# Mutations in a minibinder against phosphoglycerate mutase

Target, phosphoglycerate mutase from Physalacriaceae: MIAARIYLVRHGETDANRQEIVQGQLDTYLNKSGIEQAALVSEALQKIPFDEGYSSDLSRASKTAEMILKNHPRVQLCEQSGLRERHLGRLQGQTHAQKRAFGDINSDPTAEKSDAFVKRSLSWWDNSIRHHLETLPDKATPYHILVVSHGGFISTLIKNLAAKKRVVKAVNVDDWRCYNCSVSIIDIRKDGKAELVQYSDISHLGSRKVVESNADTEDK

Starting binder, 65 residues: VLRVKVPAKEFAIGRKVLRAYLKANGIELTPAEQFALLVETFPEYGFSDPEAFERGVRRLLRRRR

Structure prediction before any mutation:
């Protein structure tokens, strides 16, 4: 019995994504392809009876969420800075190659430490999902929750939930690449067990080319 | 669509306060309605003053009738 289904969506493409430029917490905007991707994911999710909508407060994420929620006019958007991408300090605005040449991002005092980023992602999950669901009344149909965030946030959250055995992987995930406007789904059962049932799905984009790299994440 | 910036911890507090208020007053709202009410209440009333929050909730519920 499913208590809730959590839809984790990465924002649409930006020019920085296409140019392999580090964005982090810079407030960049969807490009033309990103708008088209957001329209396609909006269509793919239009029949989901969303109860709640969250996004990062960065424009690329909130705009993607806004486009999805146009089909759900009774669902308001709650923007949260806790859903932001990792702050990448002085590397923000530089190329992926420059980031790789820098080396250990944790040595940059202007950047968010990797353990702080993990802690922020898990704290968001605990406060907005786990604690929240524990206090909701039981109902016959699942709660549906939209969450629009960033590639590094989504992969970091899910990897760490899986490593801590707080989410069981029902799908084989060998490549943690999180594509623009991809949809990942976590099912939470009424007994509290959580299951990753979909990761970085882009079937709604059809044959469109997608940006394969993400300058905001570690190379793997 | 109304967009409201709320830290996750404050939003969790607001949910607890709203749920207690609804239960105490015998008011039934769907989860989506509760979520919408929280998002609509926060900008003017916040969640740090329970009496102000409850006044905001009461005002918004009256408008929905």

The site considered here included the target's strand segments E52–Y54 and L77–Q80, the loop residues leading into them, and helical surfaces around E66 and from S123 to T135. The binder offered an N-terminal strand and helices, of which the first two are called helix 1 and helix 2. Nothing was measured experimentally; all structures and binding effects were computational predictions.

A script chose the mutations and applied each set to the running best, initially the starting binder. Mutations always refer to the binder, and target residues are identified as such.

## The binder's strand and helices

The first mutant, V4K+R19N, put a lysine in the strand and shortened an arginine in helix 1. The starting binder could not be placed reliably on the target, so neither original residue had assignable contacts. Versus the running best, the mutant was predicted to bind worse. Its placement was also uncertain, leaving no structural explanation.

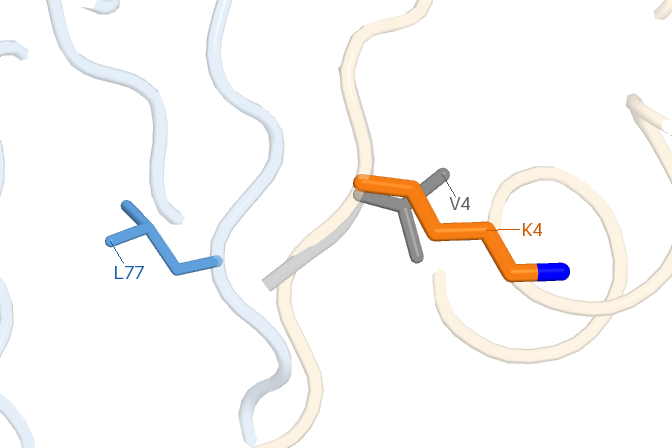
V4K near target L77, with the old side chain in gray, the new one in orange and target residues in blue. Throughout, dashed lines are the polar contacts of just the one model drawn; some don't hold up in repeat predictions, and the text doesn't count them.

F35L+E40W exchanged an aromatic residue for an aliphatic one and an acid for a bulky aromatic, both in helix 2 and both without known partners. In this variant, the modelled association with the target was weaker than in the running best. No dependable binding mode emerged, and the mutations were dropped.

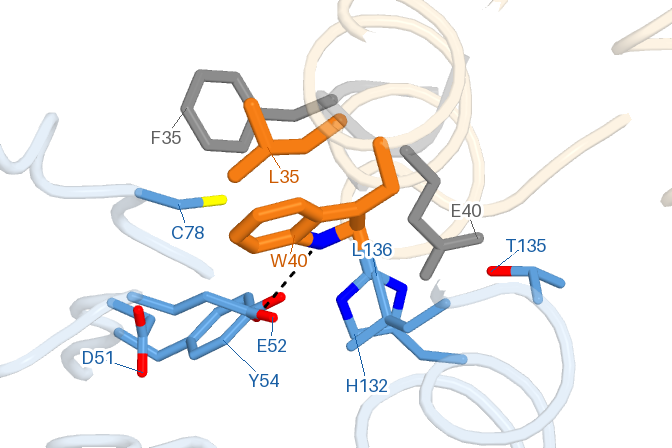
F35L+E40W, with the old binder laid onto the new pose, near target D51, E52, Y54, C78 and H132.

A8G+A12E+K16L altered helix 1 at positions whose contacts were likewise undefined. The computed result was a regression from the running best. Glycine tends to destabilize helices, but with three simultaneous changes and no settled interface, the cause could not be identified.

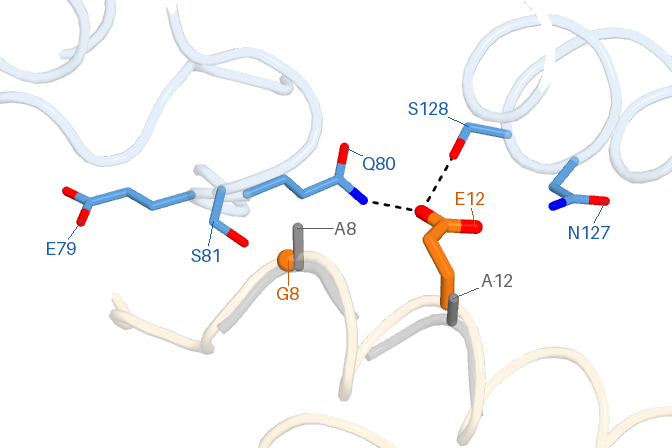
A8G and A12E, with the old binder laid onto the new pose, near target E79, Q80, S81, N127 and S128.

V6S+V39A replaced a valine in the strand and another in helix 2 with smaller residues; neither valine had an established partner. The variant lost predicted affinity. It offered less hydrophobic surface, although its uncertain position prevented tracing the loss to any contact.

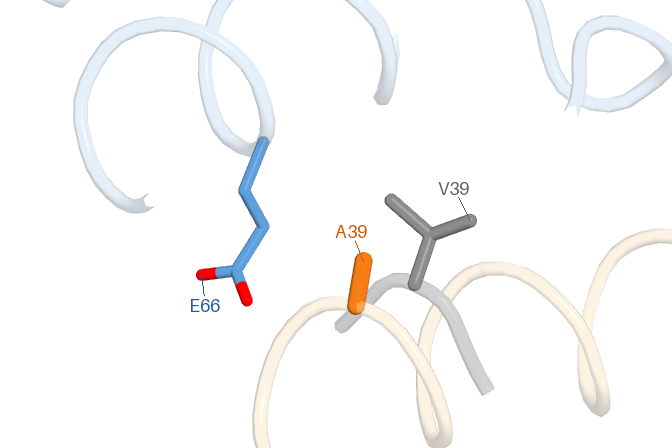
V39A, with the old binder laid onto the new pose, near target E66.

A8G+A12G+K16N returned to the same unplaced positions of helix 1. These mutations seemed to hurt modelled binding, and the orientation on the target remained unresolved. A pair of glycines may have loosened the helix. The starting sequence was still the running best.

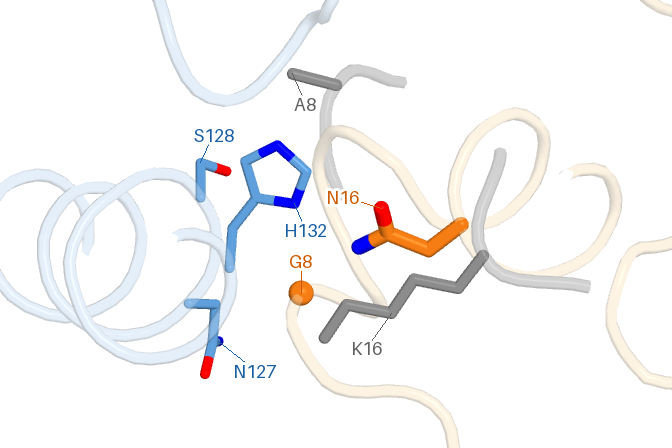
A8G and K16N, with the old binder laid onto the new pose, near target N127, S128 and H132.

## The N-terminus and the target's strand edge

V1M lengthened the side chain of the N-terminal residue, which had no defined contacts as valine. Versus the running best, V1M was predicted to bind better, and it was carried forward. The complex now had a credible arrangement, with M1 lying against target E66 and L69. Methionine's long, flexible side chain probably reached that leucine and the aliphatic part of the glutamate more easily than valine could. In this model, the binder's strand paired with target L77–E79, helix 1 reached target H132 and T135, and helix 2 covered target E52–Y54.

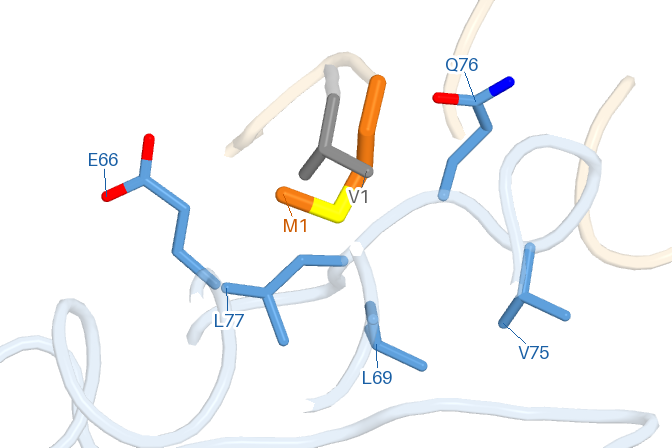
V1M beside target E66, L69, V75, Q76 and L77.

M1N+F35E changed that methionine, with its contacts to target E66 and L69, together with a phenylalanine resting on target E52, G53, Y54 and C78. In this variant, the predicted association was far weaker than in the running best. The binder could no longer be positioned with confidence. Both mutations made a nonpolar contact residue polar, and E35 would have brought a negative charge close to target E52. Either could have accounted for the loss.

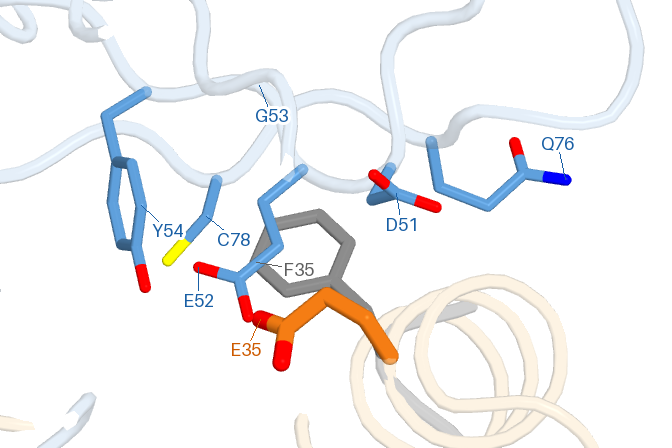
F35E, with the variant laid onto the earlier design's pose, near target D51, E52, G53, Y54, Q76 and C78.

V6K affected a strand residue that touched target C78 and used its backbone to hydrogen-bond with target E79 and Q80. The computed result was a large regression from the running best, and the defined binding mode disappeared. Although lysine might seem a suitable neighbor for target E79, the valine had engaged that residue backbone to backbone. Valine's compact, β-branched side chain favors strand geometry and presumably suited the space beside target C78 better than a long, charged one.

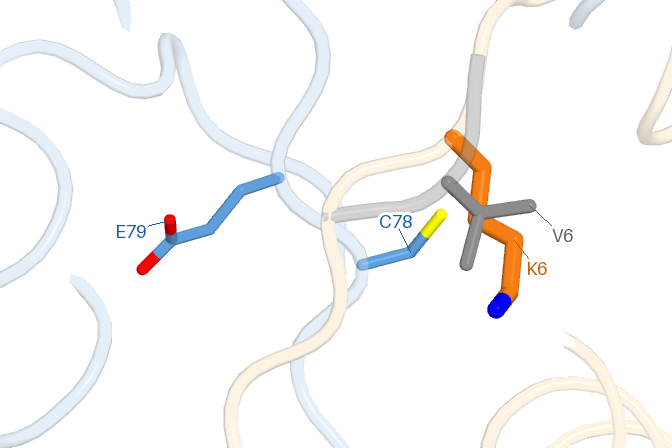
V6K beside target C78 and E79.

## Helical contacts and the paired strands

R15K+R19N replaced two arginines in helix 1. R15 had lain against target H132 and hydrogen-bonded to it, while R19 had hydrogen-bonded to target T135. The variant lost much of its predicted affinity and had no reliable placement. Lysine kept the charge but lacked arginine's flat, multiply donating guanidinium group, and asparagine had much less reach. Shape and length may therefore have mattered, though the two effects were not separated.

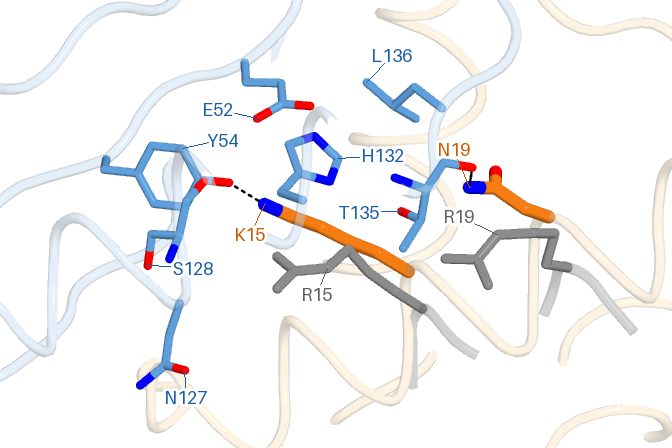
R15K+R19N facing target E52, Y54, N127, S128, H132, T135 and L136.

L2V+P7D changed residues at either end of the strand. L2 had made backbone hydrogen bonds with target Q76 and L77, whereas P7 only grazed target Q80. The pair seemed to help modelled binding and became part of the running best. V2 kept those hydrogen bonds and also settled against target Q76, while D7 remained marginal to the interface. Nearby, binder R3 gained a salt bridge with target E79, and the contact with target C78 passed from binder V6 to V4. Valine's strand preference may have improved the pairing, but a contribution from replacing proline could not be excluded.

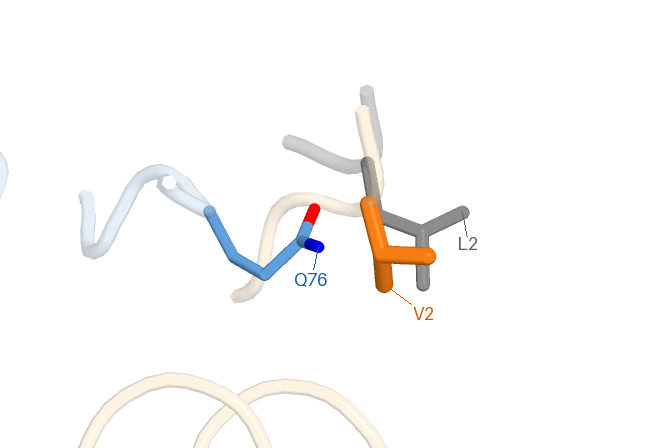
L2V beside target Q76.

V6Y+A12T+R19H spanned the strand and helix 1. V6 had paired with the backbone of target E79, A12 had brushed target N127, and R19 had both touched and hydrogen-bonded to target T135. Versus the running best, the mutant was predicted to bind far worse, with no trustworthy interface remaining. Tyrosine may have crowded the strand pairing, threonine is a poorer helix former than alanine, and histidine may have fallen short of target T135.

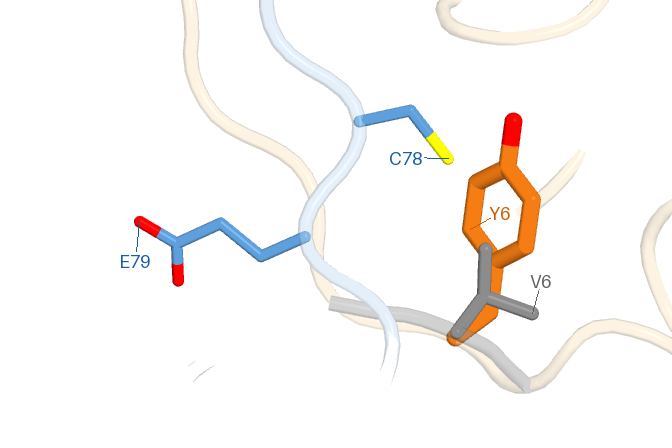
V6Y beside target C78 and E79.

V2E+P31N replaced the valine engaged with target Q76 and L77, and a helix 2 proline nestled against target L136 and Y143. In this variant, the computed association was much weaker than in the running best, and the binder's position became uncertain. Glutamate favors strands less than valine does, and asparagine would offer little nonpolar surface to the target's leucine and tyrosine. Both were plausible causes.

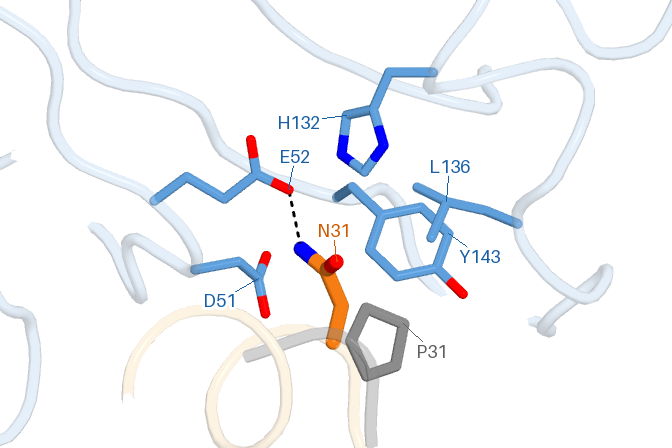
P31N near target D51, E52, H132, L136 and Y143.

## The sheet surface and adjoining loops

F35H+E40Q altered helix 2, where F35 had covered target E52, G53, Y54, Q76 and C78, and E40 had hydrogen-bonded to target Q76. The prediction was a regression from the running best, although the complex stayed well defined. H35 still touched target E52 and Y54 and formed hydrogen bonds to the backbone of target G53 and Q76, but it lost the contact with C78. Q40 only skimmed target Q76. The new hydrogen bonds apparently did not compensate for a smaller, more polar ring, the loss of the E40 bond, or both.

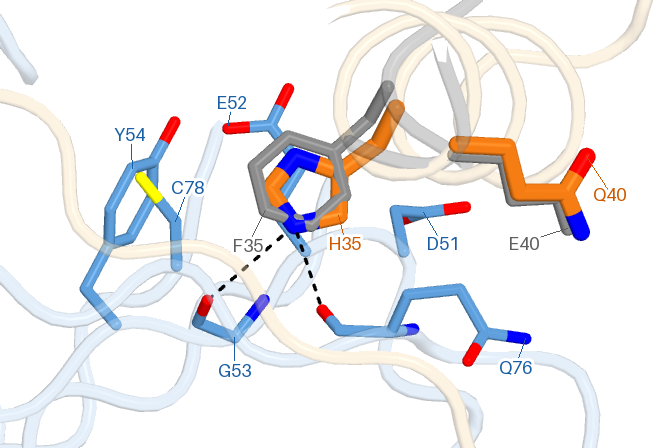
F35H+E40Q near target D51, E52, G53, Y54, Q76 and C78.

F11H changed a single ring in helix 1, which had rested on target Y54 and C78. The variant suffered a large loss of predicted affinity, and no convincing complex was obtained. Because this mutation stood alone, it showed directly that the position was sensitive. The tyrosine and cysteine probably formed a hydrophobic patch that suited phenylalanine, whereas burying histidine's nitrogens there would have been costly.

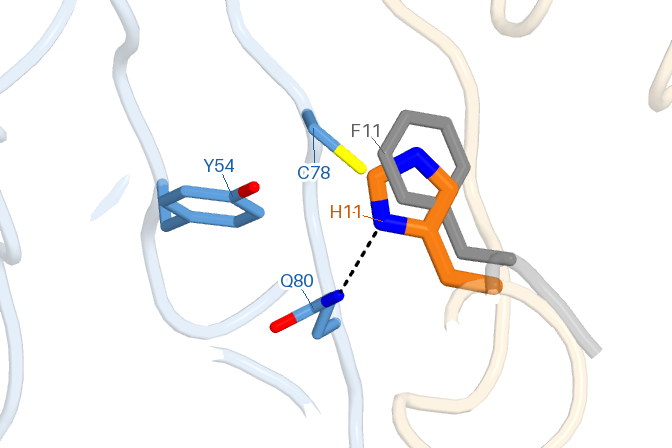
F11H near target Y54, C78 and Q80.

V6L+E40L introduced leucines in place of the valine paired with target E79 and the glutamate hydrogen-bonded to target Q76. The combination seemed to hurt modelled binding severely, leaving the binder without a clear placement. Leucine preserved hydrophobicity at position 6 but not β-branching, consistent with a need for valine's shape. However, L40 also removed a polar contact and may have shared responsibility.

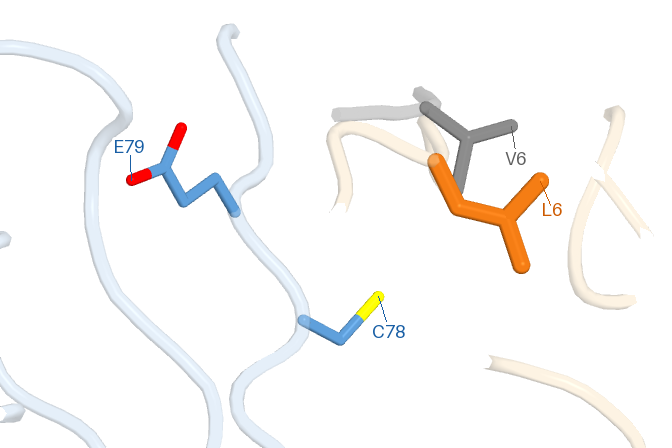
V6L beside target C78 and E79.

A32R+E40Q+P43K made three changes in helix 2. A32 had touched target D51, E40 had hydrogen-bonded to target Q76, and P43 had no persistent partner. Versus the running best, this mutant was predicted to bind far better, and all three mutations were retained. R32 formed a salt bridge with target D51, donated hydrogen bonds to the backbone of target P49 and F50, and lay along target D51, R74 and V75. Neither Q40 nor K43 made lasting contact. Elsewhere, binder K5 came to rest on target E79, while R19 lost its packing against target T135 and F35 lost its contact with target C78.

Arginine was the likeliest source of the gain, since its guanidinium could serve both an acid and nearby backbone carbonyls. It was not tested alone, however, and removing the proline may also have steadied helix 2. The recurrence of E40Q here suggested that F35H had been the greater liability in the earlier pair.

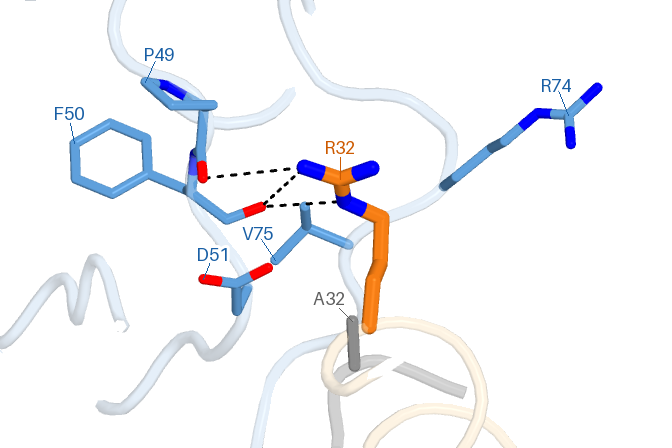
A32R among target P49, F50, D51, R74 and V75.

## The assembled interface

The best design overall carried V1M+L2V+P7D+A32R+E40Q+P43K. It had a confidently modelled interface and was predicted to bind far better than the starting binder.

Final binder: MVRVKVDAKEFAIGRKVLRAYLKANGIELTPREQFALLVQTFKEYGFSDPEAFERGVRRLLRRRR

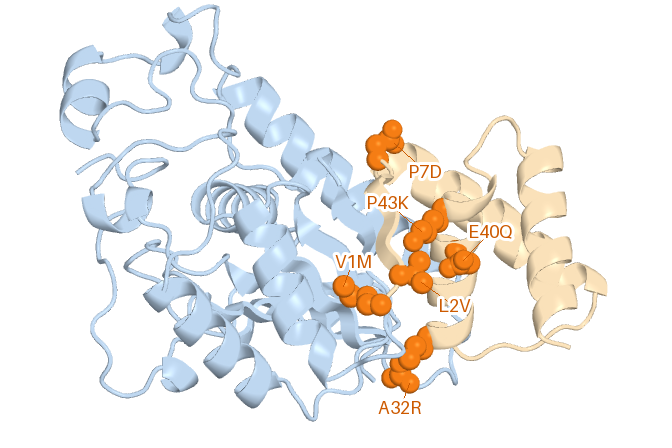
The final complex, with the target in pale blue, the binder in pale orange and the side chains that differ from the start as orange spheres.

The predictions favored a binder strand paired with target L77–E79, with valines at positions 2, 4 and 6 and a long, nonpolar M1 reaching target E66 and L69. Alongside it, binder R3 formed salt bridges with target E66 and E79, and K5 with target D57, although K5 also sat near the like-charged target R84.

On the helices, the models favored phenylalanines at positions 11 and 35 over the surface around target Y54, and proline at position 31 against target D51 and Y143. Arginines suited the polar surroundings: R32 at target D51 and the adjacent loop backbone, R15 at target E52, Y54 and H132, and R19 at target T135. Positions 7, 40 and 43 contributed little direct contact.

The clearest changes to avoid, each tested alone, were lysine at position 6 and histidine at position 11. On the weaker evidence of combined mutations, the predictions also disfavored other replacements of V6 or F35, polar residues at positions 1, 2 and 31, shorter substitutes for R15 and R19, and glycine in helix 1.